The starting design is a 63-residue minibinder with strands, loops and a helix, and it has no well-defined position on its target, a DUF3224 domain-containing protein from a Verrucomicrobiota bacterium. All structures here are computed, and the effect of each swap is inferred from those predictions rather than measured.

The target: MALAVTTTGAAPEPCYGTVQLTSQSNFQVRQAGRQTFVQFDFTGLHDICLADRSVVTGIVAGHLVQRISANGDFSLTFDEVLSYNGGTLGYRGEGILTGGNWQSHVMTVGDGTGPLAGIHGQGTFVFTGPASLTDVIYYVYTP

The starting binder: DDDLSVQVVNPAESGGKYVEVRVYRPLDEDGSDAELIKKERIPAVNNLFDISDLLEVIRKAAQ

The predicted pose of the binder on its target:
């Protein structure tokens, strides 16, 4: 699938980053029929690229919902807020594992504040461990 | 075939090195009474654990 982004100014640049969870809490876990539902709150560290090309690490807090089928296929969604230097930026993501095929999408939500104002982006992510992932997010920076 | 209720416990004595998973089978319609059918520790790092380990505990309990 090609990106449907038309760039008449600066092109979006990829930001390669990591997410490392630092806590998980408030688990809600239930099995019903052939599905397992998992929800939890999390905190962690998330790399973000600023307009000046610097890569900084923000603190995130969020919530994840996952539905897991008996055969190991699953879907998940999450919402999180990144904090950095007094500013915030929201993200929403989703992922689907079907028959060993992983598909994901993550995007910024709303407007950032403070040093994160004007930052928007979207991309994909892959898990690198039970509490970690890498992402590539194409950011656009507006004045 | 039956719904299961699962509790994840972070005991202070674990030092973040494991969590305890408790799997219950409801005994009444509103879930106010339940039978503990499996209790198992799964390894953790700083209380963070692999969801796949949780799923395995649930799968074994459902057998």
């Amino acid at each position: 699938m090609a990106l449907a982004v038309t760039t008449t100014g600066a092109a979006p640049e990829p930001c390669y980053g990591t997410v490392q969870l630092t806590s998980q809490s408030n688990f809600q876990v239930r099995q019903a029929g052939r599905q397992t539902f998992v929800q939890f709150d999390f905190t962690g560290l998330h790399d973000i690229c600023l307009a000046d090309r610097s890569v900084v690490t923000g603190i995130v807090a969020g919530h994840l919902v996952q539905r897991i089928s008996a055969n190991g296929d699953f879907s998940l969604t999450f919402d999180e807020v990144l904090s950095y230097n007094g500013g915030t930026l929201g993200y929403r993501g989703e992922g689907i594992l079907t028959g060993g095929n992983w598909q994901s999408h993550v995007m910024t939500v709303g407007d950032g504040t403070g040093p994160l104002a004007g930052i928007h982006g979207q991309g994909t992510f892959v898990f690198t461990g039970p509490a970690s992932l890498t992402d590539v997010i194409y950011y656009v920076y507006t004045p | 075939d039956d719904d299961l209720s699962v509790q994840v416990v972070n005991p202070a004595e674990s030092g973040g090195k494991y969590v305890e998973v408790r799997v219950y089978r409801p005994l009444d319609e509103d879930g106010s009474d339940a039978e503990l059918i499996k209790k198992e520790r799964i390894p953790a790092v700083n209380n963070l654990f692999d969801i796949s380990d949780l799923l395995e505990v649930i799968r074994k309990a459902a057998q």

Swap positions refer to the binder. Each trial is compared with the template, the best design so far.

Do S to D at position 5 and L to V at position 48 make this a weaker binder? No, it is predicted to be stronger. A defined pose appears, with D5 in the first strand forming a salt bridge to the target's R30, and V48 in a loop resting against target residues L21, T22, S23 and Q24. Either swap could be responsible, and both enter the template.

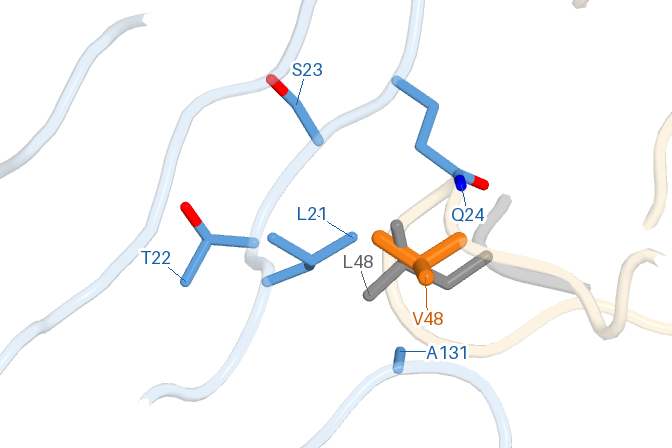
L to V at position 48 near L21, T22, S23, Q24 and A131, with the old side chain gray, the new one orange and target residues blue. Throughout, dashed lines are the polar contacts of just the one model drawn; the description keeps to bonds found in a majority of the models.

Do D to Y at position 3 and L to V at position 54 strengthen the binder's hold? No, predicted binding gets weaker, and the pose becomes uncertain. In the template, D3 lies against the target's R30 and A32 and pairs its charge with R30, while L54 in the helix touches the target's V29. Tyrosine gives up the charge and valine has less reach, so either could hurt.

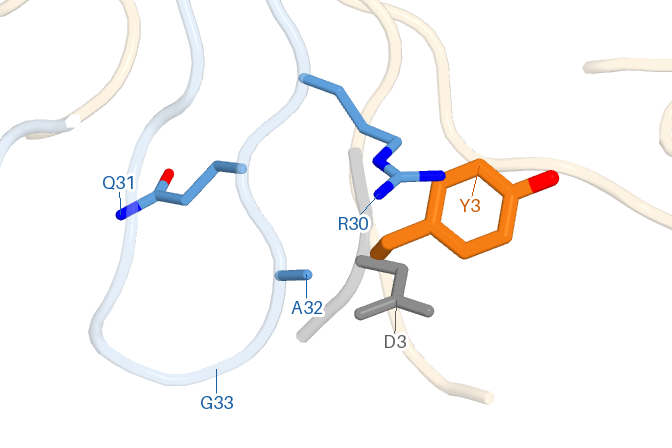
D to Y at position 3, with target residues R30, Q31, A32 and G33.

Which binds more strongly, the template or a variant with D to E at position 5, F to L at 49 and I to A at 51? The template, by prediction. The variant finds no reliable placement. Glutamate keeps the charge facing the target's R30 but lengthens the side chain. Leucine removes a loop aromatic that sits on the target's F27, at a residue whose backbone hydrogen-bonds to Q24. Alanine shortens a helix residue that grazes the target's F27, V38, F40 and their neighbours. Lost nonpolar contact is a plausible cause.

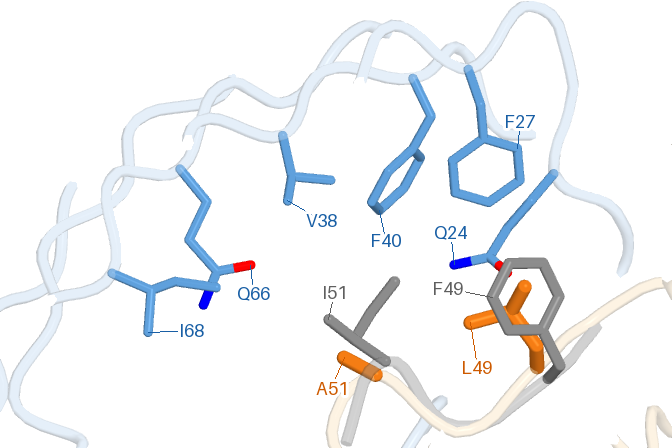
F to L at position 49 and I to A at 51, with target residues Q24, F27, V38, F40, Q66 and I68.

Would D to I at position 3, L to S at 4 and D to R at 5 disrupt binding? Yes, severely in the prediction, leaving no settled pose. Both salt bridges to the target's R30 lose their acid, and the new arginine may repel it. Serine may also give less support to the strand, where L4 makes a backbone hydrogen bond with the target's Q31.

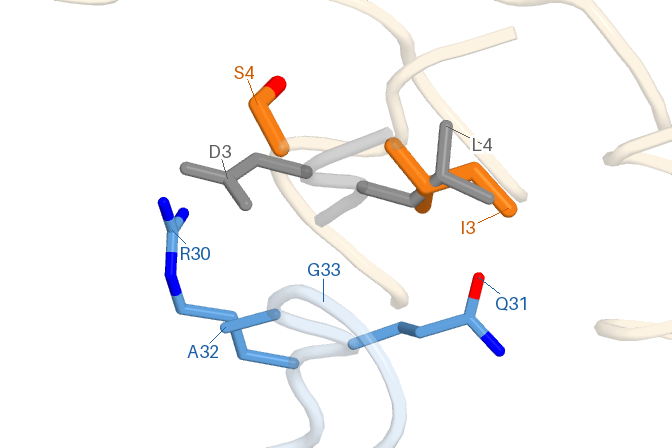
D to I at position 3 and L to S at 4, laid onto the earlier pose, with target residues R30, Q31, A32 and G33.

If the template acquires N to L at position 46, which way does binding move? Sharply downward, the prediction says, and the placement becomes unclear. N46 only brushes the target's T22 and S23, so its contacts do not explain the drop. Asparagine may help shape this loop.

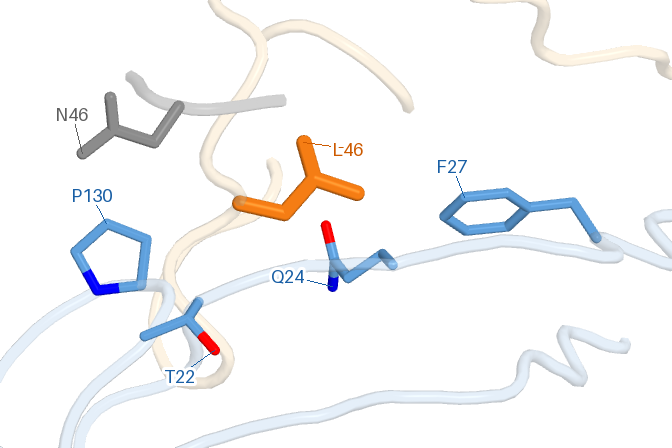
N to L at position 46, laid onto the earlier pose, with target residues T22, Q24, F27 and P130.

Does L to F at position 54 weaken the binder? Yes, it is predicted to be far weaker, with no dependable pose. Leucine fits against the target's V29, and a rigid aromatic ring may be too bulky there, although it is also hydrophobic.

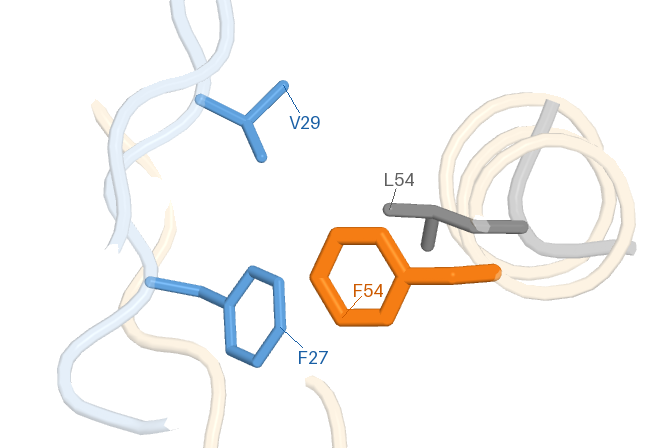
L to F at position 54, with target residues F27 and V29.

Do L to V at position 4, N to A at 46 and F to A at 49 tighten the hold? No, computed binding falls steeply and the pose is unresolved. Valine could still make the backbone bond to the target's Q31, but the alanines remove both the loop asparagine and the ring that covers the target's F27. Their separate costs are unknown.

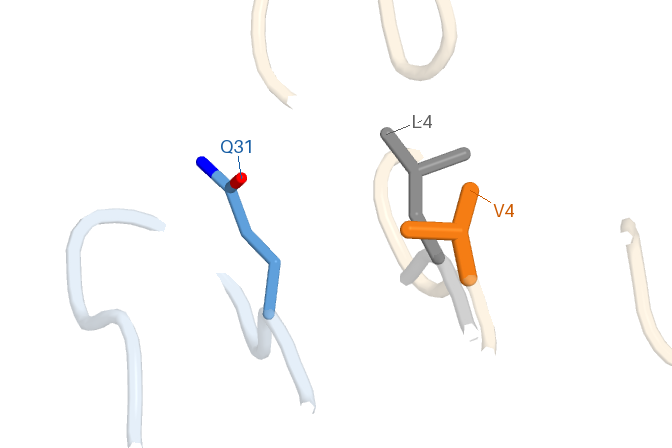
L to V at position 4, with target residue Q31.

How does a variant with N to Q at position 47 and V to F at 48 rank against the template? The template is predicted to bind more strongly, and the variant has no clear placement. N47 makes only glancing contact with the target's Q24, whereas V48 lies along L21 through Q24. Phenylalanine may crowd that stretch, though the glutamine could contribute too.

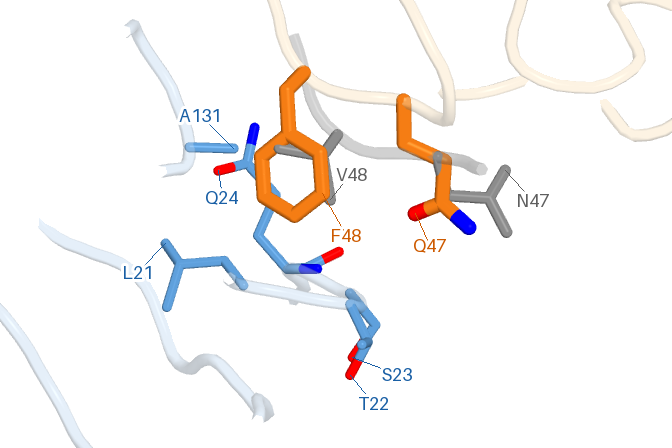
N to Q at position 47 and V to F at 48, with target residues L21, T22, S23, Q24 and A131.

Would D to E at position 3 and V to K at 48 disturb binding? Yes, the modelled loss is large, and the binder no longer settles on a site. Glutamate keeps the charge that pairs with the target's R30, but changes its reach. Lysine puts a long, charged chain where compact valine meets the uncharged L21 through Q24, which seems the harsher change.

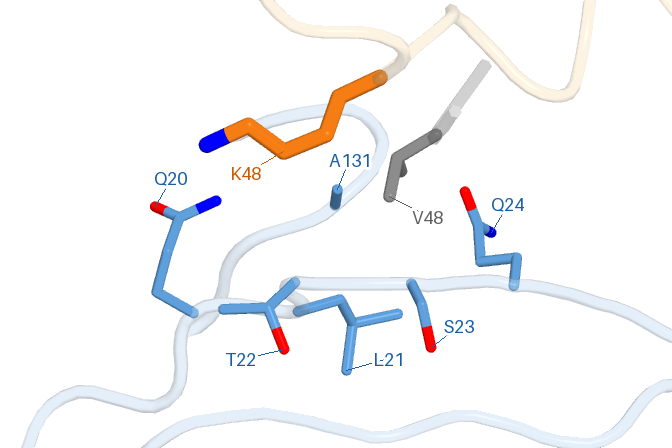
V to K at position 48, with target residues Q20, L21, T22, S23, Q24 and A131.

Where does binding go with I to V at position 51? Downward, according to the prediction, and the pose turns uncertain. Isoleucine only just reaches the target's Q24, F27, V38, F40, Q66 and I68. Valine is one carbon smaller and probably falls short of this largely hydrophobic patch.

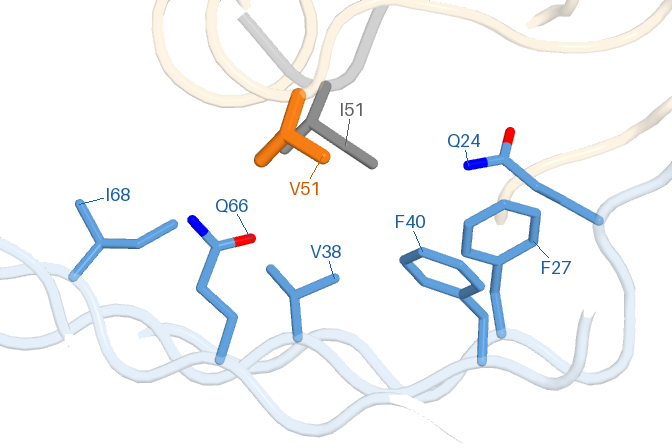
I to V at position 51, with target residues Q24, F27, V38, F40, Q66 and I68.

Does P to I at position 26 make a weaker binder? No, a stronger one is predicted, and the swap joins the template. Proline has no consistent contact with the target, and isoleucine only skims its R30. That explains little, but position 26 is in the binder's second strand, which isoleucine may suit better.

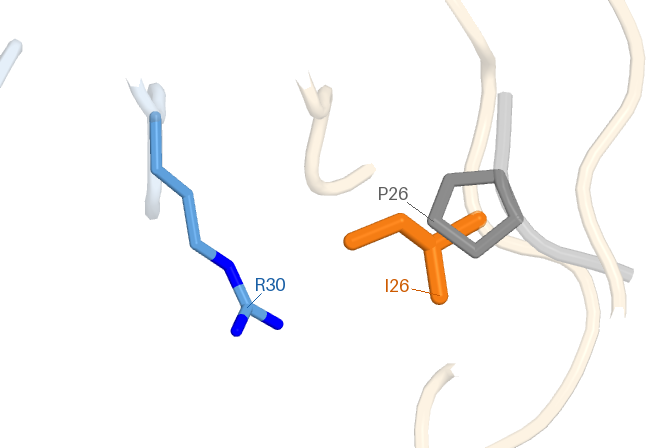
P to I at position 26, with target residue R30.

Does L to V at position 55 strengthen the hold? Yes, predicted binding improves, and V55 is carried forward. In the helix, leucine touches the target's T36 and I68, while valine keeps only I68. Meanwhile, the binder's I51 gains firm contact with the target's F40, suggesting that the smaller side chain lets the helix seat more closely.

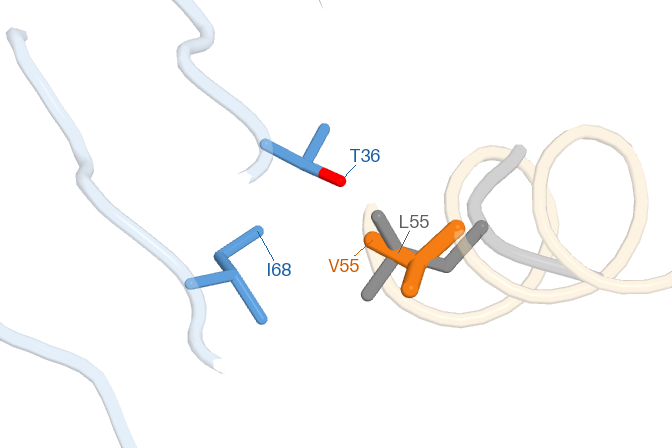
L to V at position 55, with target residues T36 and I68.

Which comes out ahead, the template or D to I at position 50? The template, by a wide predicted margin. Both side chains rest on the target's P130, so the contacts leave this unexplained. D50 comes just before the helix, where aspartate often caps exposed backbone NH groups, something isoleucine's side chain cannot do.

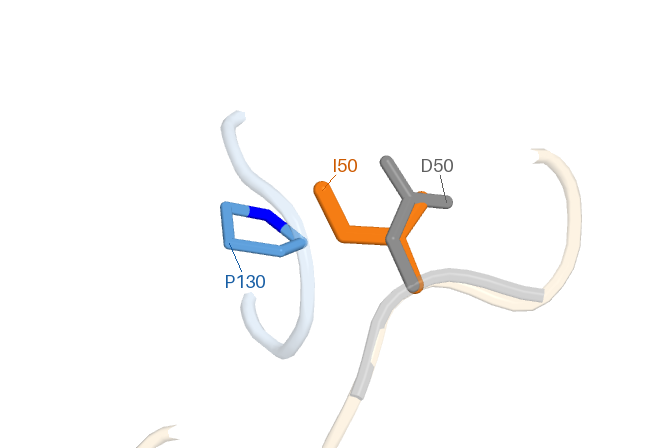
D to I at position 50, with target residue P130.

Would I to Q at position 51 disrupt binding? Yes, heavily in the model, with no trustworthy pose remaining. I51 now nestles against the target's F27, V38 and F40, and a polar amide is probably costly to bury among them.

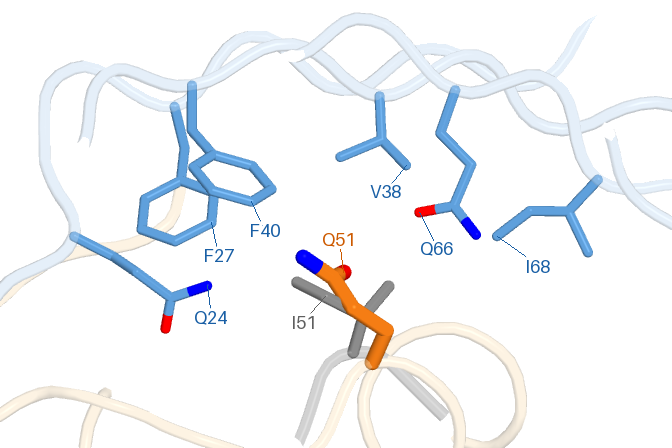
I to Q at position 51, with target residues Q24, F27, V38, F40, Q66 and I68.

If the template takes L to Y at position 4, N to G at 47 and A to M at 62, which way does binding move? Upward, by prediction, and all three are kept. Y4 retains leucine's backbone bond and packing with the target's Q31, and G47 stays at the fringe of Q24. Near the helix end, methionine lies against Q31, which alanine hardly reaches. That is the visible gain, but no variant isolates it.

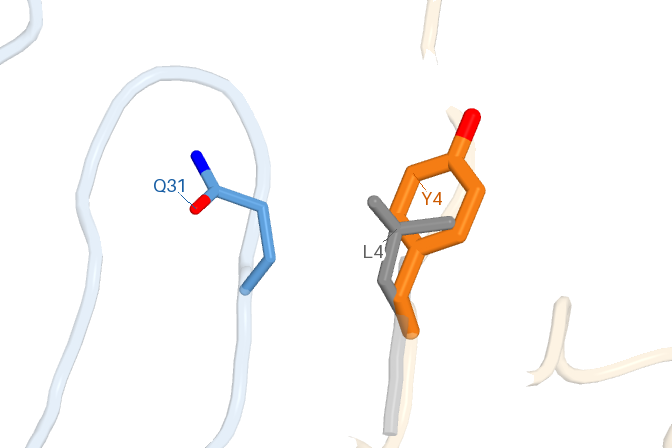
L to Y at position 4, with target residue Q31.

Do V to I at position 8, S to T at 32 and V to L at 55 weaken the binder? Yes, it is predicted to be much weaker. Position 8, in the first strand, still meets the target's F27, and loop position 32 still makes no lasting contact. L55 regains the target's T36, but the binder's I51 loses its packing on V38 and F40. This fits the idea that leucine props the helix away, though the other swaps may share the cost.

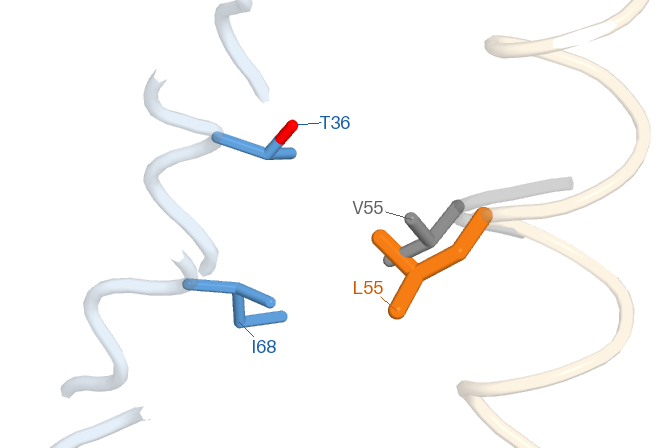
V to L at position 55, with target residues T36 and I68.

The best design overall is the template carrying Y4, D5, I26, G47, V48, V55 and M62. It has a confidently modelled interface and is predicted to bind far better than the start.

Its sequence: DDDYDVQVVNPAESGGKYVEVRVYRILDEDGSDAELIKKERIPAVNGVFDISDLVEVIRKAMQ

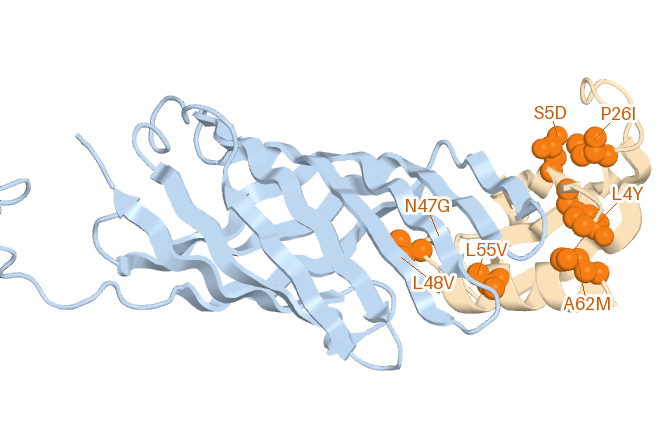
The final complex, with the target pale blue, the binder pale orange and side chains that differ from the start as orange spheres.

For this target, the predictions favor a binder strand that pairs with the target's backbone, with Y4 bonded to Q31 and V6 to V29. They also favor acidic residues near the target's R30. D3 makes that salt bridge in the final model, and D5 makes one earlier.

The target's hydrophobic surface takes closely fitted nonpolar side chains: the binder's V8 and F49 on F27, I51 on V38 and F40, L54 on V29, and a small V55 on I68. The binder's I58 and M62 cover Q31. In the binder's loop, a compact V48 lies along the target's T22 to Q24, and the F49 backbone bonds to Q24.

The predictions argue against a smaller or polar residue at position 51, phenylalanine at 54, and hydrophobic replacements for N46 or D50. Less certainly, since these swaps come in combinations, they discourage large or charged residues at 48, losing the ring at 49, and removing the acids near R30.